# Shaping a minibinder to the surface of a Natronosalvus glycosyltransferase

The surface we are going to look at belongs to a glycosyltransferase family 4 protein from Natronosalvus, or possibly to one domain of it. It is mostly helical, with aromatic and aliphatic side chains lying among charged ones. Across it lay a three-helix minibinder of 66 residues.

Target sequence: MGYVGGLQPYKGLADLATALESADADCDLIVAGDGPERTHLEQIFGETATFLGSVPYEQIPSLYHEFDAFVLPSHTEGLPRVILEAQATATPVVATRVGGVPEIVQDGETGLLCDSHRPDQLTTAIDRLATNERDRERLGENGRTAVEEGFSWDELYDRYERALRQVIGWSDER

Starting binder: MSEEEIEEIVERLKEQFGGDEFSEVREKLRRFLKNPVITEEDLKEILEGLREAVEKMSRLFDRFLQ

Predicted structure:
């Protein structure tokens, strides 16, 4: 199981630690990234997780291929590129239903969605993927197809442009 | 805008515009938020930088599809 991203509190890795303690499956976590919570998270996860620190972007695709599942337990997101990256490598996704995540993950079809701040739902999703290889393969393949067929860089630009205009207070209605 | 408001906005942008490809966009935005006068030319400059960042992302993303 893997995580790629920063180690800020809003990324919800503490909830994932709680979820793994309750899981029936014996899952090891690989964490690629760094941030203010690293030392705390290392203590919470102990031997369950391996913290790689910041990994060069060129090596990130190989990491996704090593994961049986990608997990993003965030409390808030915009449109998280790390989910698109996992989908592009046919890696099954478990993510929280926050921000733009439901726009790119279809629950039960291209990944599994959990509510934010619900470690019990993370546990259920983790155990489901740990015990069902066909489910992992199906969700991963569906996710890759969705990215290959449905993803638009122009639409991504438009989304970023709208967010930027809102931040600076510049809209077409100005 | 206060420095605290600017830093909060920039931090939220890292949630959406994270990564090195957006570093110039974030720096330009920080400058514009401190400037009391923002022009359409300033906006165009930021949007051009945003377009370039997205194009760079597109090229890097191909590595995940291989």
């Amino acid at each position: 199981m893997g995580y790629v991203g920063g180690l800020q509190p809003y990324k919800g890795l503490a909830d994932l630690a709680t979820a793994l303690e309750s899981a029936d499956a014996d899952c090891d976590l690989i964490v690629a990234g760094d941030g203010p919570e690293r030392t705390h998270l290392e203590q919470i996860f102990g031997e369950t997780a391996t913290f790689l620190g910041s990994v060069p972007y060129e090596q990130i695709p190989s990491l996704y291929h090593e994961f049986d599942a990608f997990v993003l337990p965030s409390h808030t997101e915009g449109l998280p590129r790390v989910i698109l990256e996992a989908q592009a490598t046919a890696t099954p996704v478990v993510a929280t239903r926050v921000g733009g995540v439901p726009e790119i993950v279809q629950d039960g079809e291209t990944g599994l969605l959990c509510d934010s701040h619900r470690p019990d739902q993370l546990t259920t999703a983790i155990d489901r993927l740990a015990t069902n290889e066909r489910d992992r393969e199906r969700l991963g393949e569906n996710g890759r197809t969705a990215v290959e067929e449905g993803f638009s860089w122009d639409e991504l630009y438009d989304r970023y442009e709208r967010a930027l205009r809102q931040v600076i207070g510049w809209s077409d209605e100005r | 805008m206060s420095e605290e408001e600017i830093e909060e906005i920039v931090e939220r942008l890292k949630e959406q515009f994270g990564g090195d490809e957006f570093s110039e966009v974030r720096e330009k935005l920080r400058r514009f938020l401190k400037n009391p006068v923002i022009t359409e030319e300033d906006l165009k400059e930021i949007l051009e930088g945003l377009r370039e960042a997205v194009e760079k992302m597109s090229r890097l993303f191909d590595r995940f599809l291989q």

The binder's third helix ran along the target's helix from W153 to I168, and its end reached the target's helices around Y57 and E85. The other two binder helices made scattered contacts alongside.

All structures here were computed, and every change in binding was predicted rather than measured. At each step a script placed mutations in the binder, and the variant was compared with the parent sequence, meaning the best design up to then.

## Step 1: F17V/L43Y/S58R

We began with loop residue F17, which touched target Y160 and A163, and two third-helix residues: L43, against target W170, and S58, hydrogen-bonded to target W153. For this variant the predicted strength of binding grew, and it became the parent sequence.

V17 kept target Y160, and R58 leaned on target W153 without the hydrogen bond. Y43 spread across target L164, R165, I168 and W170 and hydrogen-bonded to R165. A broad ring with a polar tip plausibly suited that mixed patch, though the three mutations shared the credit.

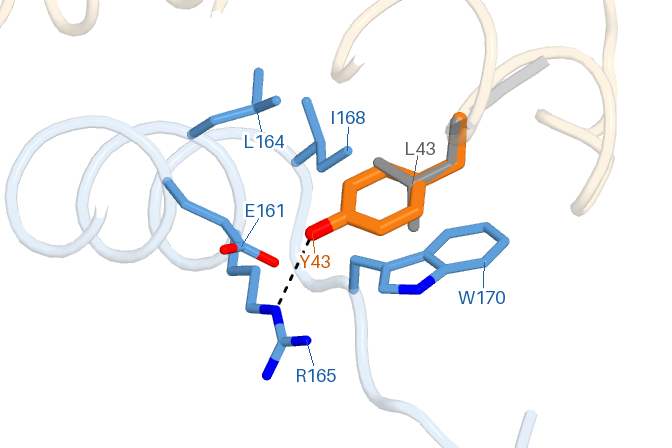
L43Y beside target E161, L164, R165, I168 and W170, with the old side chain gray, the new one orange and the target's residues blue. The close-ups each come from a single predicted structure, whose polar contacts are dashed; the text counts only contacts that most of the models share.

## Step 2: L13A/L50M/V54L/L60M

In the first helix, L13 touched target A163, L164 and V167. In the third, L50 and V54 shared target Y157 and Y160, and L60 met target Y57. At a quick pass, the set seemed to hurt predicted binding badly.

A13 only grazed target V167, and L54 traded target Y160 for W153 and L156, while both methionines kept the old partners. Binder I38 also left target I168 and W170. Perhaps lost bulk in one place and added bulk in another unseated the binder.

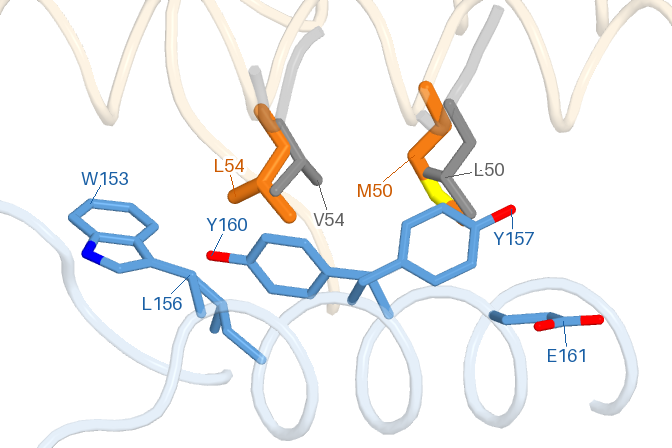
L50M and V54L with target W153, L156, Y157, Y160 and E161.

## Step 3: V17P/E40R/L60K/F64M

V17 rested on target Y160, E40 on target W170 and L60 on target Y57, while F64, near the binder's end, sat among target Y57, I60, P61, Y64, E85 and T89. For the binder carrying these mutations, the modelled association was disfavored relative to the parent sequence.

P17 moved to target G5, and M64 lost target Y57 and I60. R40 and K60 kept their partners, and K60 added a salt bridge to target E85, though close to the positive R81. The lost packing may have outweighed that bridge.

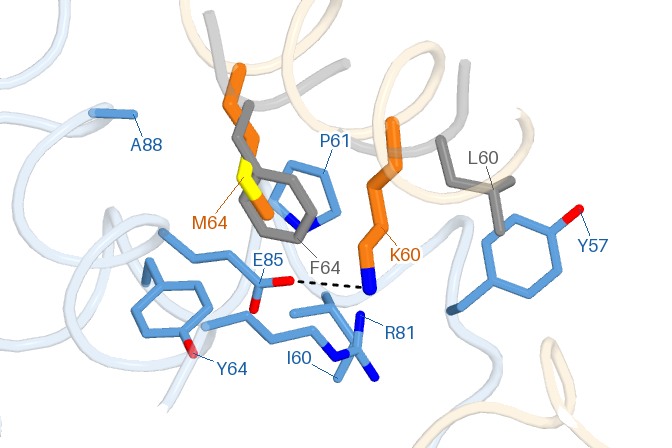
F64M and L60K with target Y57, I60, P61, Y64, R81 and E85.

## Step 4: E40R

Here E40, at the start of the third helix against target W170, was changed alone. The predicted strength of binding stayed about where it was, and the parent sequence remained.

R40 still touched target W170 and added a hydrogen bond to the backbone of target D172. Since reversing the charge did so little, this edge position appeared tolerant.

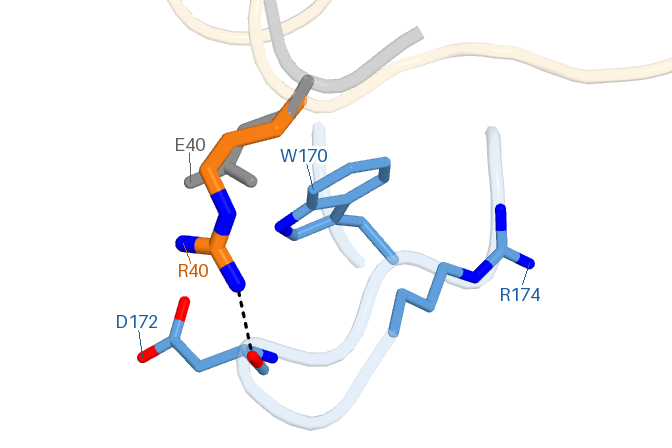
E40R with target W170, D172 and R174.

## Step 5: I38Y/R58M/F64Y

Loop residue I38 lay on target I168 and W170, R58 on target W153, and F64 in its pocket around target P61. On a first reading, the trio seemed to hurt predicted binding.

Y38 gained a hydrogen bond to target R174 but lost I168, M58 stayed on target W153, and Y64 lost target Y57. The new hydroxyls may have fitted poorly in largely nonpolar places, though no mutation was isolated.

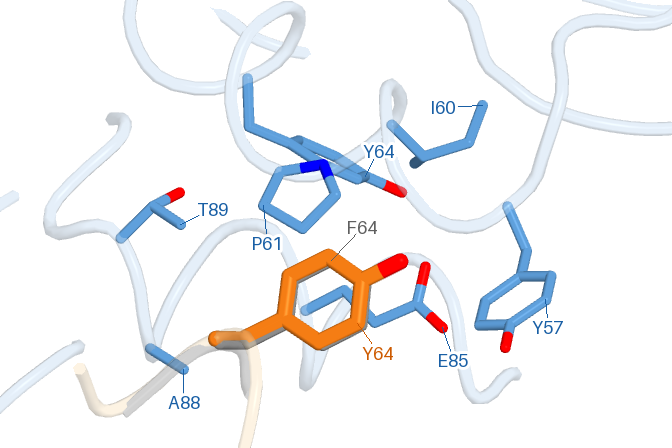
F64Y with target Y57, I60, P61, Y64, E85 and T89.

## Step 6: E15S/E21R/V54T/F61I

First-helix E15 made a backbone hydrogen bond with target G78, and second-helix E21 a salt bridge with target R81. V54 touched target Y157 and Y160, and F61 nestled among target L84, E85, A88, V147 and W153. The predicted association was strongly disfavored relative to the parent sequence.

The model could not place this binder reliably, so we had no contacts to read. Chemically, R21 could repel target R81, while T54 and I61 could weaken hydrophobic packing.

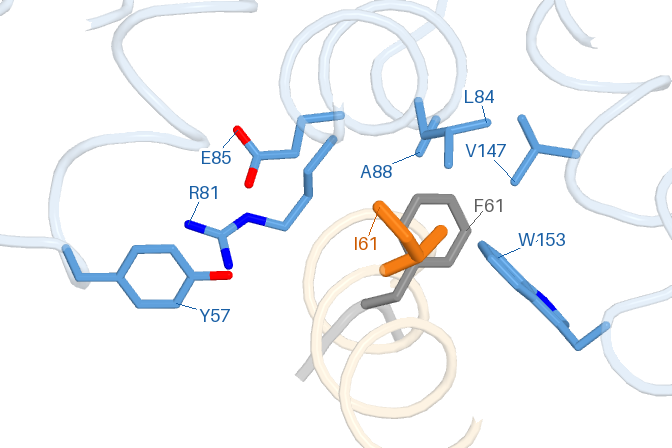
F61I with target L84, E85, A88, V147 and W153.

## Step 7: E15F

Now E15, whose backbone bonded to target G78, was replaced on its own. For the E15F variant, the computed strength of binding shrank.

F15 lay against target Y10, but the backbone bond disappeared, as did binder L13's contact with target V167. The ring may have drawn the first helix out of position.

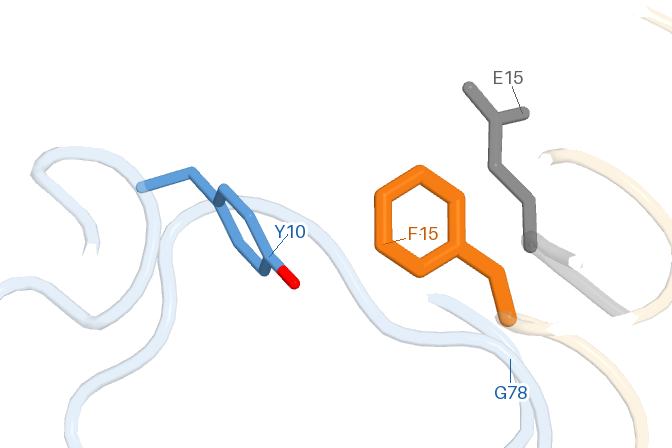
E15F with target Y10 and G78.

## Step 8: L60R

L60, late in the third helix, leaned on target Y57. This mutation seemed to help predicted binding, and it was carried forward.

R60 kept target Y57 and came near target R81, a like charge, so the contacts did not explain the gain. Arginine's flat, charged tip may suit a tyrosine ring. Lysine and methionine had been tried here only alongside other mutations, which prevented a fair comparison.

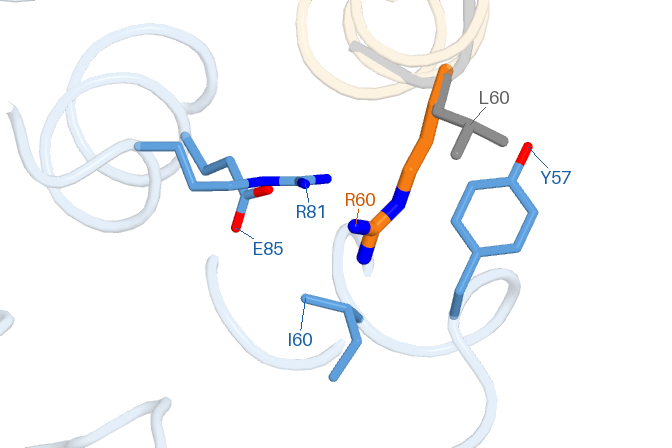
L60R with target Y57, I60, R81 and E85.

## Step 9: L65D

L65, the binder's penultimate residue, touched target A88 and R144, with a backbone hydrogen bond to R144. With aspartate there, the modelled association was heavily disfavored relative to the parent sequence.

D65 lost those contacts and sat close to target E148. The likely cost was twofold: nonpolar packing was removed, and two negative charges were brought together.

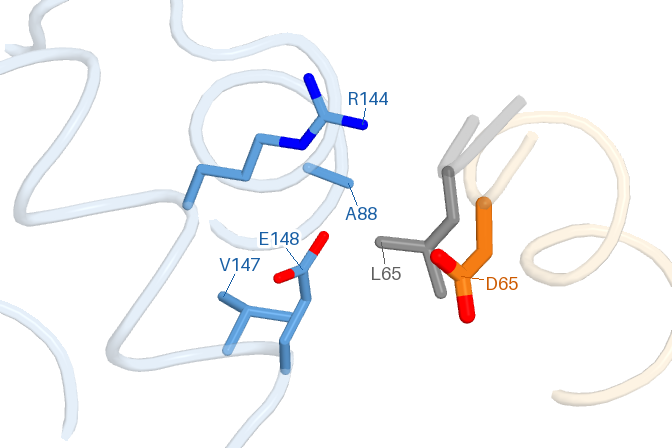
L65D with target A88, R144, V147 and E148.

## Step 10: R51E

R51 lay midway along the third helix, against target Y157. For the R51E variant, the expected strength of binding fell.

E51 still touched target Y157, but binder Y43 lost a hydrogen bond to target E161, and binder M57 shifted from target L156 to Y160. An acid may have been less welcome than arginine beside an aromatic ring and a turn away from target E161.

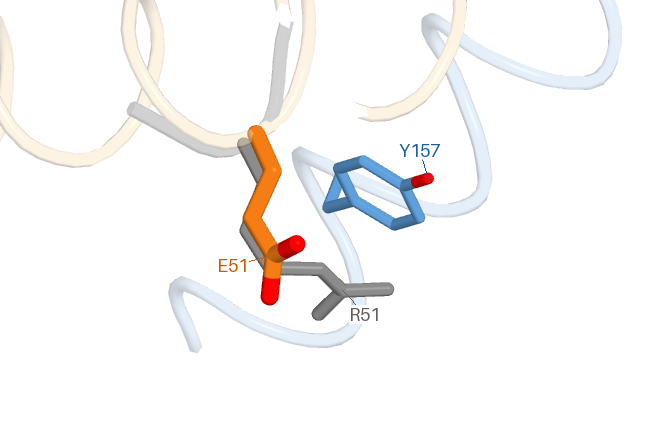
R51E with target Y157.

## Step 11: E15F/Q16E/E40R/L47K

In the current parent sequence, E15 touched target Y10 and Q16 touched target A163, while third-helix E40 and L47 met target W170 and E161, respectively. Together, these mutations seemed to help predicted binding, and all four entered the parent sequence.

F15 now lay on target T76 and E77, E16 kept target A163, and R40 just brushed target W170 and D172. K47 retained its packing on target E161 and added a salt bridge. That bridge was an appealing explanation, because on an earlier parent E15F alone had been unfavorable and E40R neutral. Still, L47K was never isolated, and F15 had found different partners.

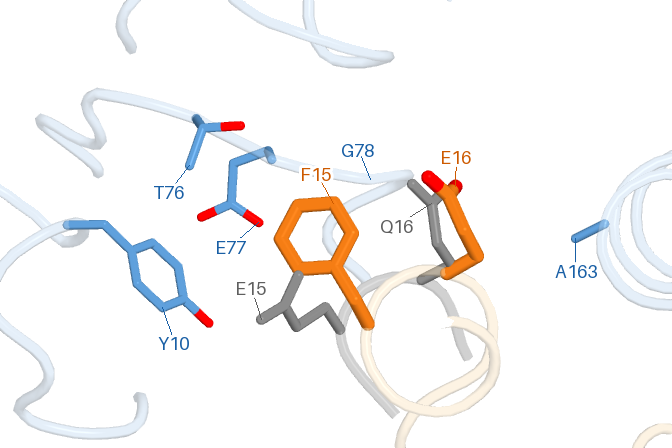
Q16E and E15F with target Y10, T76, E77, G78 and A163.

## Step 12: F61I

F61, toward the end of the third helix, filled the pocket of target L84, E85, A88, V147 and W153. For the binder carrying F61I alone, the predicted association was less favored than for the parent sequence.

I61 kept target L84, E85 and W153 but no longer reached A88 or V147. Being hydrophobic was apparently not enough, and the pocket seemed to need the ring's reach.

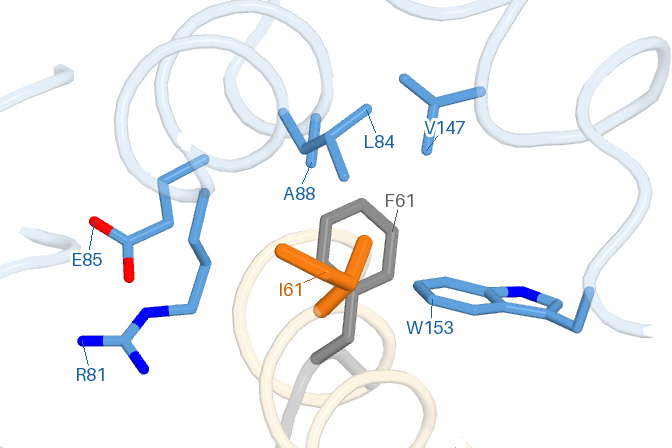
F61I with target L84, E85, A88, V147 and W153.

## Step 13: L29K/Y43L/L50M

Second-helix L29 touched target I168. Y43 covered target L164, R165, I168 and W170, hydrogen-bonding to E161 and R165, and L50 met target Y157, Y160 and E161. The predicted strength of binding shrank sharply.

No dependable bound arrangement emerged. L43 could not make the hydroxyl's bonds, and K29 would put a charge at a nonpolar contact. L50M had also appeared in the poorly faring step 2, so any of the three could have contributed.

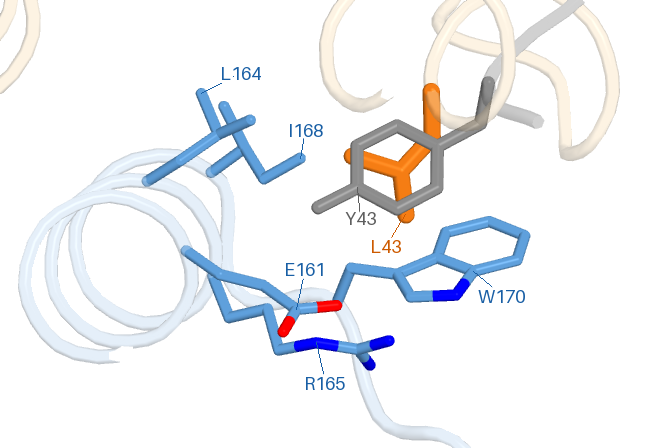
Y43L with target E161, L164, R165, I168 and W170.

## Step 14: R12K/G19I/E21D/F61K

First-helix R12 touched target V167, loop residue G19 grazed target R81, E21 formed a salt bridge with that arginine, and F61 occupied its pocket beside target W153. The combination seemed to hurt predicted binding severely.

Again the binder's placement was too uncertain to interpret. Burying lysine in a largely hydrophobic pocket was one suspect, but I19 could also have strained the loop, and the shorter D21 might have missed its partner.

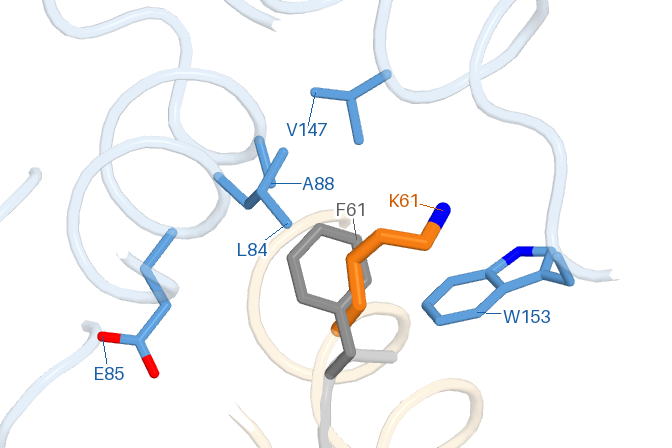
F61K with target L84, E85, A88, V147 and W153.

## Step 15: K34R

K34, in the second helix, had no lasting contact with the target. For the binder carrying K34R, the computed association was on par with the parent sequence, which was retained.

R34 found no steady partner either, as we might expect when one positive side chain replaces another away from the interface.

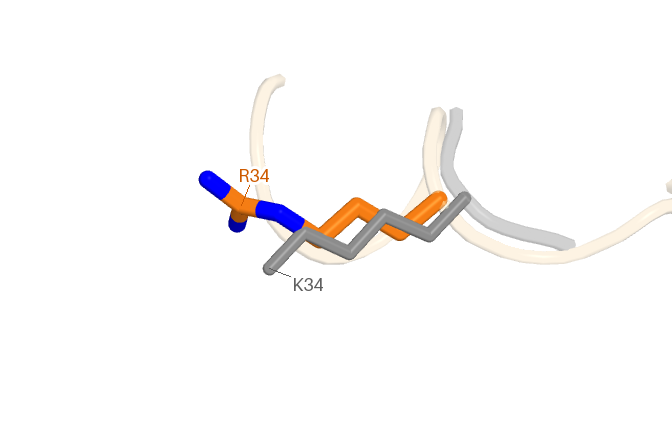
K34R, with no target residue near enough to be drawn.

## Step 16: I38A/K47R/V54A/F64L

I38 lay on target I168 and W170, K47 paired with target E161, V54 touched target Y157 and Y160, and F64 sat among target I60, P61, Y64, E85 and T89. For this variant, the modelled strength of binding dropped steeply.

R47 preserved the salt bridge. However, A38 lost steady contact, A54 kept only target Y157, and L64 only target P61 and E85. Shrinking three hydrophobic side chains at once probably left the interface underfilled.

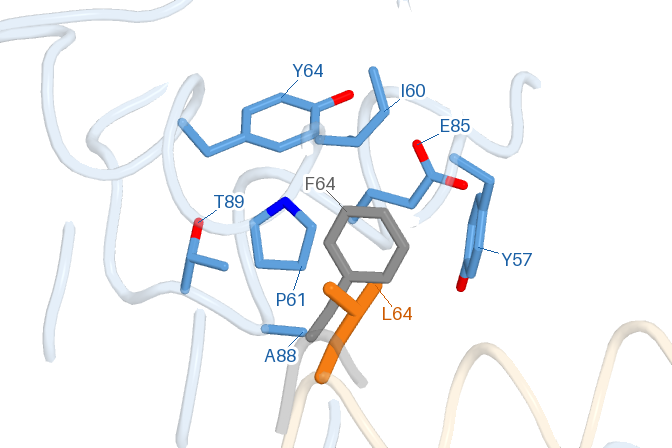
F64L with target I60, P61, Y64, E85 and T89.

## Step 17: F32A/F61I/D62R

Neither second-helix F32 nor third-helix D62 steadily touched the target, whereas F61 reached target L84, E85, A88, V147 and W153. These mutations seemed to hurt predicted binding.

A32 and R62 stayed clear of the target, and I61 again lost target A88 and V147. Binder L65 picked up target V147 and E148, apparently without compensating. The result resembled step 12, so F61I could have accounted for it.

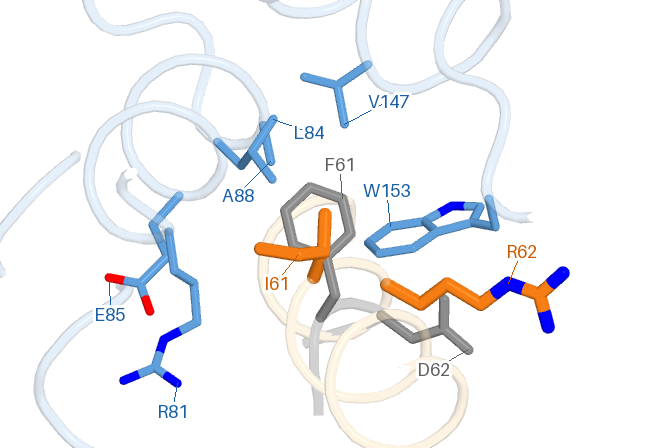
F61I and D62R with target L84, E85, A88, V147 and W153.

## Step 18: G19Y

G19, in the loop between the first two helices, made only glancing contact with target R81. For the binder carrying G19Y, the predicted association was strongly disfavored relative to the parent sequence.

Y19 did settle against target R81, but binder L13 lost target V167 and binder L29 lost target I168. Glycine may have allowed a turn or a close approach that bulky residues could not, which would also fit G19I in step 14.

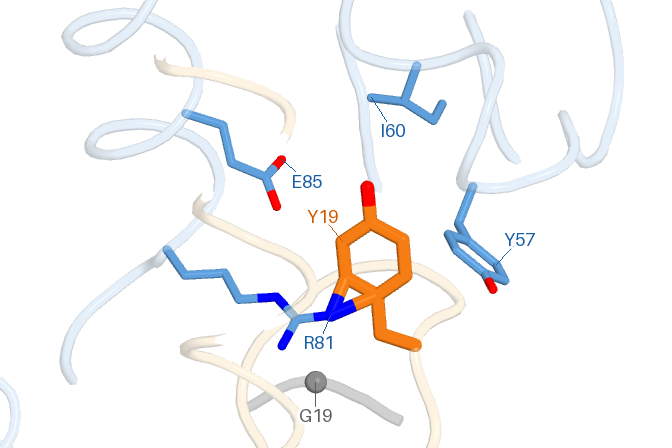
G19Y with target Y57, I60, R81 and E85, the old binder laid onto the new pose.

## What this target wants from a binder

The best design was the one from step 11, carrying E15F/Q16E/F17V/E40R/L43Y/L47K/S58R/L60R. It was predicted to bind far better than the starting binder, with a confidently modelled interface.

Final binder: MSEEEIEEIVERLKFEVGGDEFSEVREKLRRFLKNPVITREDYKEIKEGLREAVEKMRRRFDRFLQ

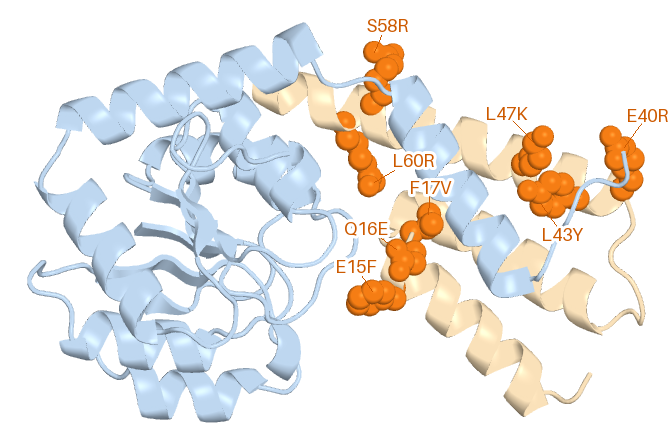
The final complex, with the target pale blue, the binder pale orange and the side chains that differ from the start as orange spheres.

So what should we take away? The predictions favored a well-filled hydrophobic face along the binder's third helix. Single mutations supported phenylalanine at 61, reaching target A88 and V147, and leucine at 65 against target A88. Combined mutations suggested, less firmly, keeping F64 by target P61, L50 and V54 on target Y157 and Y160, and L13, L29 and I38 along the target's stretch from L164 to W170.

Around that face, the predictions favored side chains that combine packing with a polar tip. Arginine at binder positions 51 and 60, each against a target tyrosine, had direct support. Tyrosine at 43, bonding to target E161 and R165, and lysine at 47, pairing with target E161, arrived within favorable combinations. Binder positions 34 and 40 tolerated the changes tried.

The things to avoid, by these predictions, were smaller side chains in the hydrophobic pockets, acids at binder positions 51 and 65, and bulk in place of binder G19. A new contact at the edge was no sign of better predicted binding when packing along the target's main helix was lost with it.